Student: The starting design is a 93-residue minibinder: GGLSKEEREEKERRDLAEKVRRLVGKFLERQDPSYKDAKITILSTKFDEKEETYYVELIAETPSGRKRLYKSTFKKQGEKIGLQSVELLKDLN

Its target is a C-GCAxxG-C-C family protein from Ignavibacterium sp.: MKTISERSLELFKSGYYCSESILIAAAEKLGIESELIPRIASGFGSGIAETNGTCGAVPGAVMAIGLLCGRNHSTENIDVNFQLTKDFVENFKTVFKSTQCTALTKCNLSTIEGKKKFKNYNAICVCNDIVEKSGEILDQIFAEYYAE

Predicted starting complex, target first:
Amino acid sequence: MKTISERSLELFKSGYYCSESILIAAAEKLGIESELIPRIASGFGSGIAETNGTCGAVPGAVMAIGLLCGRNHSTENIDVNFQLTKDFVENFKTVFKSTQCTALTKCNLSTIEGKKKFKNYNAICVCNDIVEKSGEILDQIFAEYYAE
Amino acid sequence: GGLSKEEREEKERRDLAEKVRRLVGKFLERQDPSYKDAKITILSTKFDEKEETYYVELIAETPSGRKRLYKSTFKKQGEKIGLQSVELLKDLN
């Protein structure tokens, strides 16, 4: 079975948003099938629908960790989920220095000029790196969760 | 060679115990570095088939001698288990 990193990058290159790609790859790794995947991740694409919000890889990974060890009831302990979620965000920031789409891509996707710059600049390579590395961090987190 | 039923069950119990010690030890150390190299002693293990969850009571003893009783839970997924919770029940010293 492919790693989350390999599968996420494959899906991203095929046209899924980074949030969608990561969530699909994680669900496949876990053997989870749901009509809600990837549709609950779509709005996080392109820095939350081109509003220059958080990079979609972050919420994609957070949802993936939710599939792994999230809760269904408010009385359930959440400490393990929060620890792994913090691990992801801290690792992401260590590698990329920011979670914000504009800081990562150097493009204002809410403007025509920013979208054009995104297509004609090395922004695609940056997004590929982000998806690939986010998947690698998740692969490590999954291995830790299962004591592998 | 195949394992007898008794040998297979004993191996499964040892494998589970090793994973429990590793997962709880790592989790506790991440919360508090004084748990590095803590000794984890499992007191009981129960499995809930409906929830596919192991409930494990254990003592964690730091190298400095601090002992605490914990209740921990693990979700079973096929042959894998994943730590779901670690709750402090009481200080023992």

How does it sit?

Tutor: Every structure and outcome here is computed, and none is measured in an assay. The binder's first helix lies against the target's Asp79 to Asp87 stretch and its C-terminal residues, Glu144 to Ala147. The binder's third and fourth strands reach the target's Leu30, Asn77, Val80 and Tyr145 to Glu148.

Student: Binder Gln77, in the third strand, hydrogen-bonds to the target's Tyr146 and Leu30 backbone. How does Q77E change binding?

Tutor: It leaves predicted binding about as is. Glutamate keeps the bond to Tyr146 and rests against it, perhaps offsetting the lost bond to Leu30. We keep glutamine.

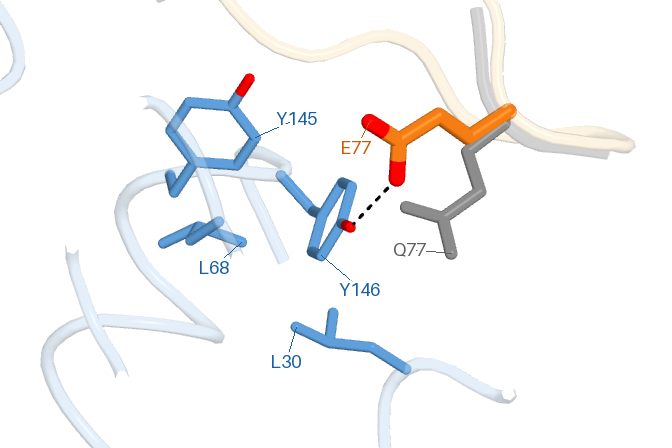
Q77E beside target Leu30, Leu68, Tyr145 and Tyr146, with the old side chain gray, the new one orange and target residues blue. Here and below, any dashes link polar atoms that lie close in one sampled model; some don't hold up in repeat predictions, and the text doesn't count them.

Student: Arg22, in the binder's first helix, hydrogen-bonds to the backbone of target Ala147. Is R22M bad news?

Tutor: Neither good nor bad, by prediction. Methionine only grazes Ala147, and binder Lys26 loses its salt bridge to target Glu144, so neither link seems essential. Arginine stays.

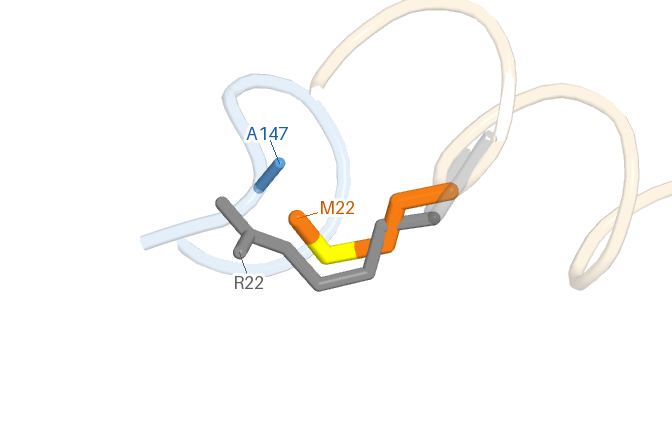
R22M near target Ala147.

Student: Lys80, in the binder's fourth strand, lies against target Tyr146 and forms a salt bridge with Glu148. What happens if I introduce K80G?

Tutor: Predicted binding increases greatly, making this the best design so far. Gly80 hydrogen-bonds to Tyr146 through its backbone, and binder Lys26 and Phe27 gain contact with target Tyr145. Shedding the side chain probably lets the strand settle against the target's tail, which may be worth more than an exposed salt bridge.

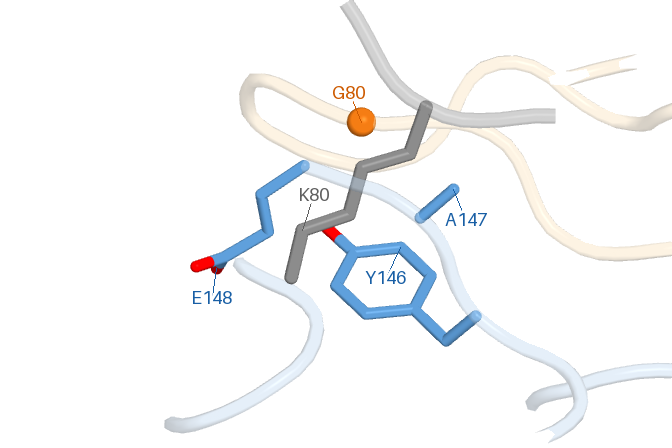
K80G with target Tyr146, Ala147 and Glu148.

Student: Binder Leu83, in the same strand, touches target Val80 and pairs backbones with Tyr145. True or false: the L83F candidate binds less tightly than the best design so far.

Tutor: True, it is predicted to bind far less tightly. Phenylalanine keeps those contacts and also presses on Tyr145, but binder Lys26 loses Tyr145 and binder Gln84 loses its bond to the target's Cys69 backbone. The ring may crowd its neighbors, so leucine stays.

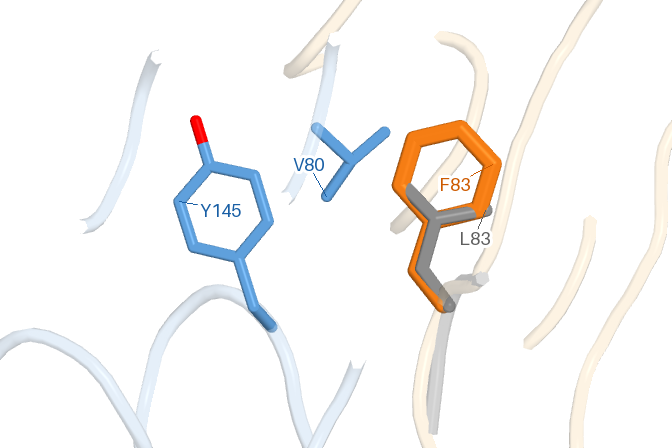
L83F with target Val80 and Tyr145.

Student: Next door, binder Gly82 only brushes target Leu68, Tyr145 and Tyr146. Is G82A deleterious?

Tutor: No, the prediction is advantageous, and we carry it forward. Alanine's methyl group rests on Leu68, plausibly filling a small hydrophobic gap. Alanine also tends to suit a strand better than flexible glycine does.

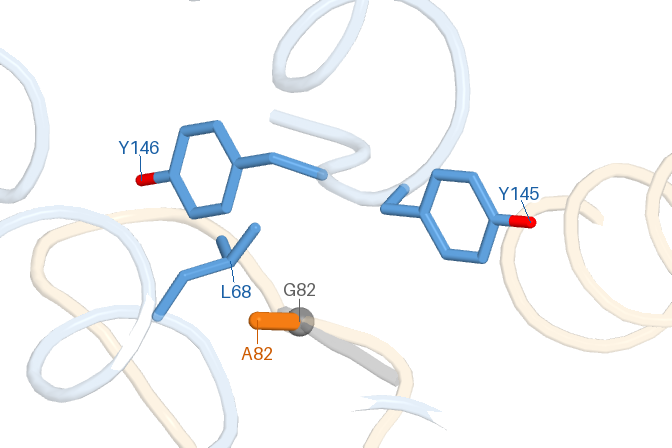
G82A with target Leu68, Tyr145 and Tyr146.

Student: Binder Gly80 has its backbone bond to target Tyr146. Is the G80R candidate a stronger or weaker binder?

Tutor: Weaker, as modelled, so glycine stays. Arginine lies against Tyr146 and bridges to target Glu148, as lysine did, but the backbone bond disappears and the binder shifts, its Leu23 and Phe27 losing target Tyr145. Both long, positive side chains seem to obstruct the closer fit.

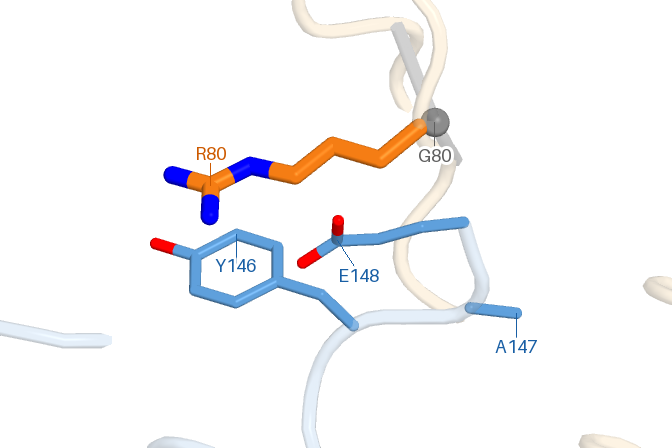
G80R with target Tyr146, Ala147 and Glu148, the old binder laid onto the new pose.

Student: Binder Ala82 rests on target Leu68. What does A82V do to binding?

Tutor: It erodes predicted binding severely. Valine reaches target Tyr146 as well as Leu68, but binder Leu23 loses Tyr146 and binder Gln77 loses its bond to the target's Leu67 backbone. The gap apparently fits a methyl group but not a branched side chain. We keep alanine.

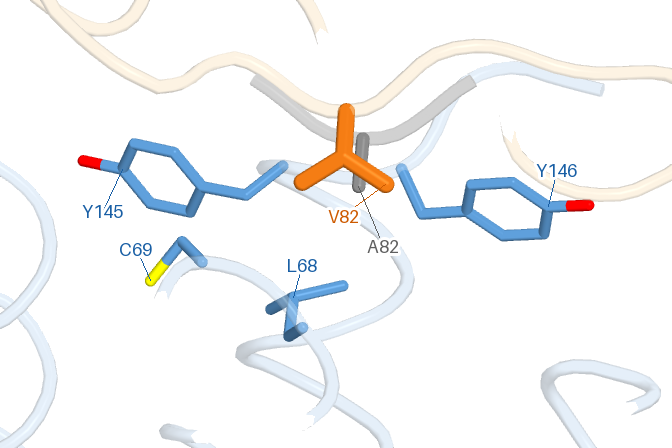
A82V with target Leu68, Cys69, Tyr145 and Tyr146.

Student: Binder Gln77 now touches target Leu30 and Tyr146, hydrogen-bonds to the Leu67 backbone, and bonds to Tyr146 through its own backbone. Would Q77I be bad news?

Tutor: No, the prediction is good news, and this becomes the best design so far. Isoleucine keeps the backbone bond to Tyr146 and nestles against target Leu30, Ile32 and Leu68. That greasy patch likely prefers a hydrocarbon to a polar amide, even at the cost of the Leu67 bond.

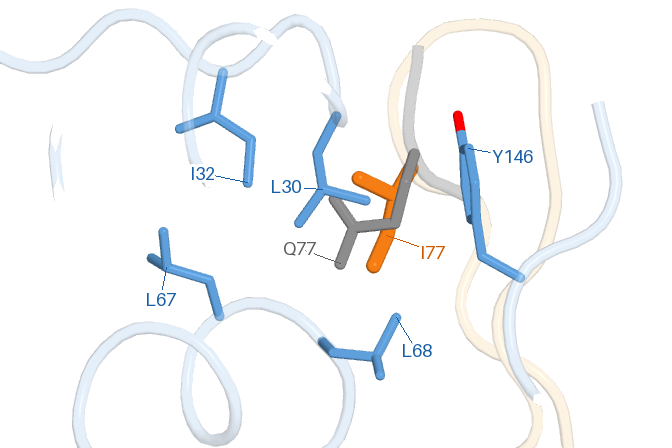
Q77I with target Leu30, Ile32, Leu67, Leu68 and Tyr146.

Student: Lys19, in the binder's first helix, lies along target Ala147 and Glu148. Suppose I introduce K19L?

Tutor: Computed binding decreases, so lysine stays. Leucine touches Ala147 but not Glu148, and binder Arg30 loses its links to target Glu144 and Tyr145. A flexible, positive side chain probably suits this acidic end of the target better.

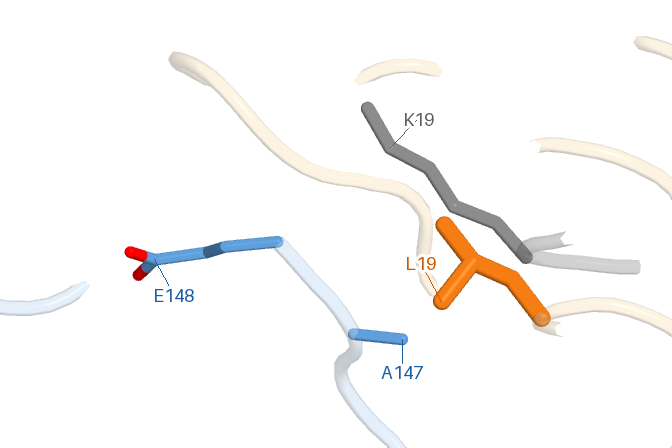
K19L with target Ala147 and Glu148.

Student: Gln84, in the binder's fourth strand, touches target Cys69. True or false: Q84Y loosens binding.

Tutor: True, the modelled binding is less tight. Tyrosine keeps Cys69, reaches target Arg71 and hydrogen-bonds to Glu76. However, bonds from binder Glu51 to target His73 and from binder Glu87 to target Asn77 vanish. The ring may disturb this polar edge, and we keep glutamine.

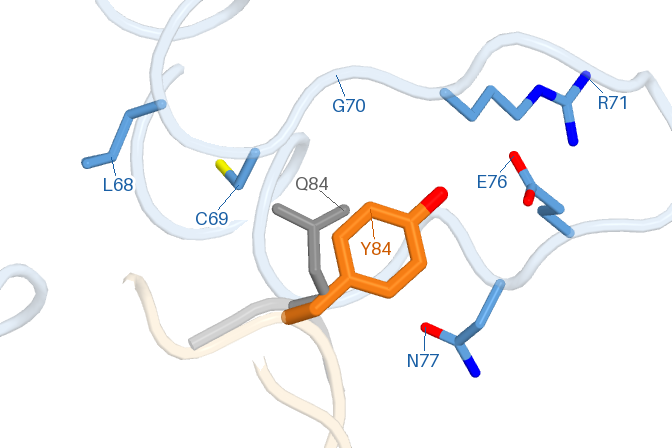
Q84Y with target Leu68, Cys69, Gly70, Arg71, Glu76 and Asn77.

Student: Leu23, in the binder's first helix, contacts target Tyr145, Tyr146 and Ala147. Is L23I deleterious?

Tutor: No, it is predicted to help, and we adopt it. Of those residues, isoleucine touches only Tyr145. Meanwhile binder Lys19 and Arg22 bond to the backbones of target Glu148 and Ala143, respectively, and binder Phe27 regains target Val80. The helix may seat better, though binder Arg30 loses bonds and the contacts don't settle the reason.

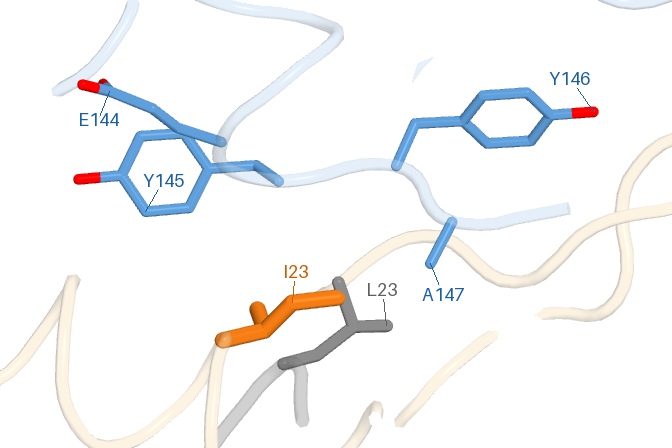
L23I with target Glu144, Tyr145, Tyr146 and Ala147.

Student: Glu79, in a binder loop, only skims target Tyr146 and Glu148. Is the E79D candidate stronger or weaker?

Tutor: Neither, it is predicted to be about on par. The shorter aspartate stays just as peripheral, and we retain glutamate.

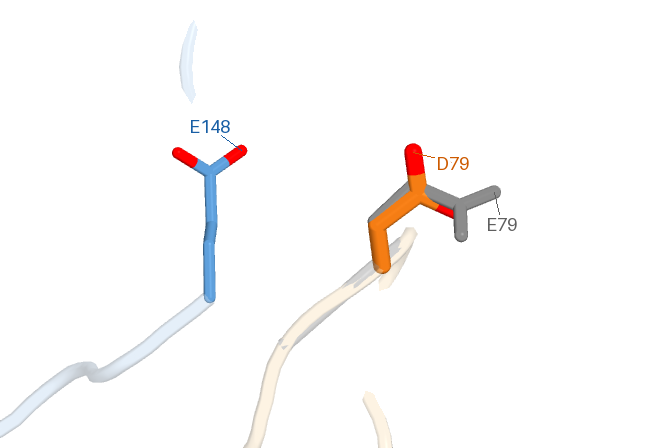
E79D near target Glu148.

Student: How does E79K, which reverses the charge of that loosely touching residue, change binding?

Tutor: It leaves expected binding much as it is. Lysine also just skims the target, with no salt bridge to Glu148. The position probably faces mostly solvent, and glutamate stays.

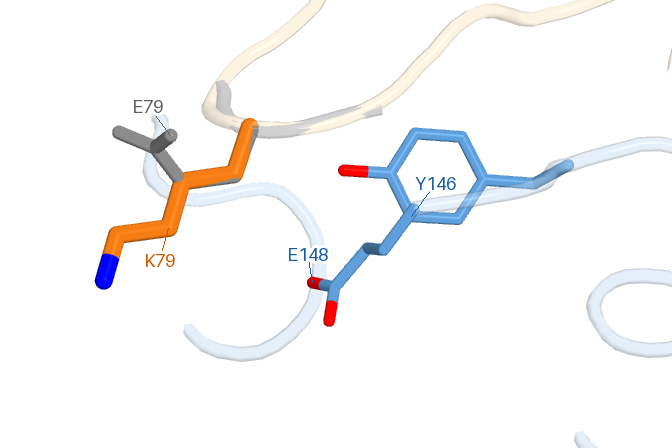
E79K near target Tyr146 and Glu148.

Student: Lys26, in the binder's first helix, leans on target Glu144 and Tyr145. Is K26V bad news?

Tutor: Neither good nor bad in the predictions. Valine touches the same residues, suggesting that the charge matters little here. We keep lysine.

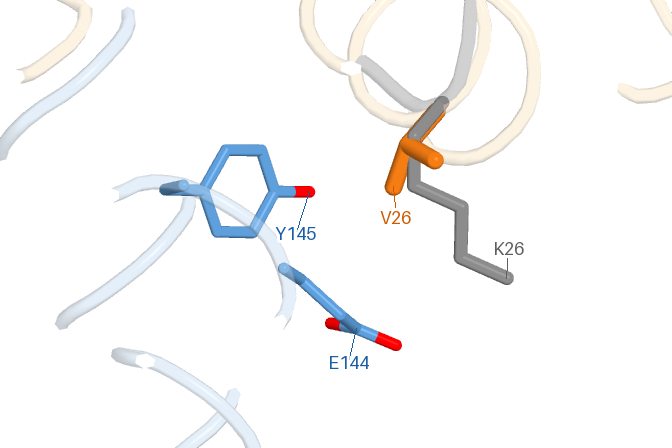
K26V with target Glu144 and Tyr145.

Student: Glu87, in the binder's fourth strand, touches target Asn77. What happens with E87K?

Tutor: Predicted binding stays put. Lysine makes no lasting contact with the target, so the touch on Asn77 seems dispensable. Glutamate remains.

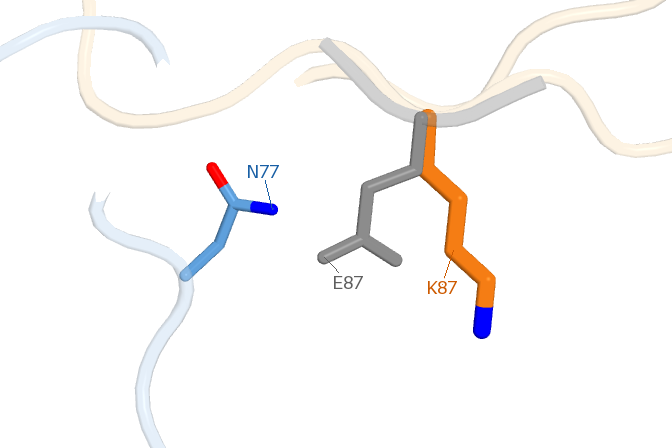
E87K near target Asn77.

Student: Binder Ile77 sits against target Leu30, Ile32 and Leu68, with its backbone bonded to Tyr146. True or false: I77E binds less tightly than the best design so far.

Tutor: True, far less tightly by prediction, so isoleucine stays. The backbone bond survives, but the hydrophobic contacts go. Glutamate earlier matched glutamine, presumably because neither polar residue makes full use of this patch. Replacing isoleucine gives up much more.

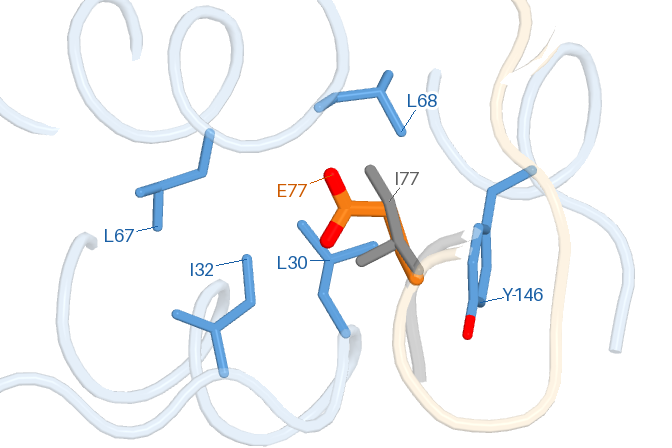
I77E with target Leu30, Ile32, Leu67, Leu68 and Tyr146.

Student: Gln31, in the binder's first helix, hydrogen-bonds to target Gln83. Is Q31G deleterious?

Tutor: No, it is predicted to be neutral. Glycine has no persistent target contact, so that bond apparently adds little. We keep glutamine.

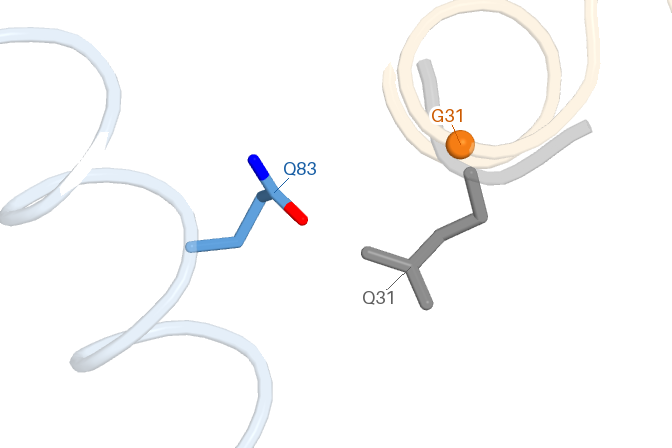
Q31G near target Gln83.

Student: Which design comes out best overall?

Tutor: The one carrying K80G, G82A, Q77I and L23I, which has a confidently modelled interface and is predicted to bind far better than the start: GGLSKEEREEKERRDLAEKVRRIVGKFLERQDPSYKDAKITILSTKFDEKEETYYVELIAETPSGRKRLYKSTFKKIGEGIALQSVELLKDLN

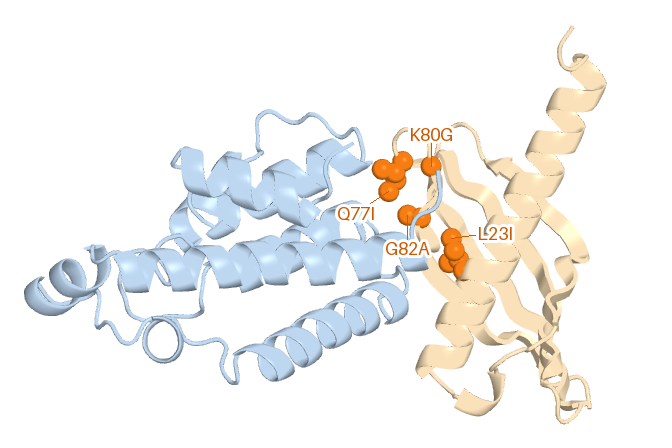
The final complex, with the target pale blue, the binder pale orange and side chains that differ from the start as orange spheres.

Student: So what does this target want from a binder?

Tutor: The predictions favor a strand lying close along the target's tail, with binder Gly80, Ile81 and Leu83 making backbone bonds to target Tyr146, Ala147 and Tyr145, respectively. Size matters on this strand: glycine at 80, alanine at 82 against target Leu68, and leucine at 83 against target Val80. Binder position 77 does best with hydrophobic isoleucine on the target's Leu30, Ile32 and Leu68.

On the binder's helix, the predictions favor isoleucine at 23 against target Tyr145 and lysine at 19 near target Glu148. Binder Phe27 and Arg30 also contact the target, though neither is varied here. Binder positions 22, 26, 31, 79 and 87 tolerate the mutations tried.

The changes to avoid in the binder are long positive side chains at 80, extra bulk at 82, 83 or 84, a polar residue at 77 and leucine at 19. An added salt bridge or a larger contact can cost more than it gains when it disturbs the surrounding fit.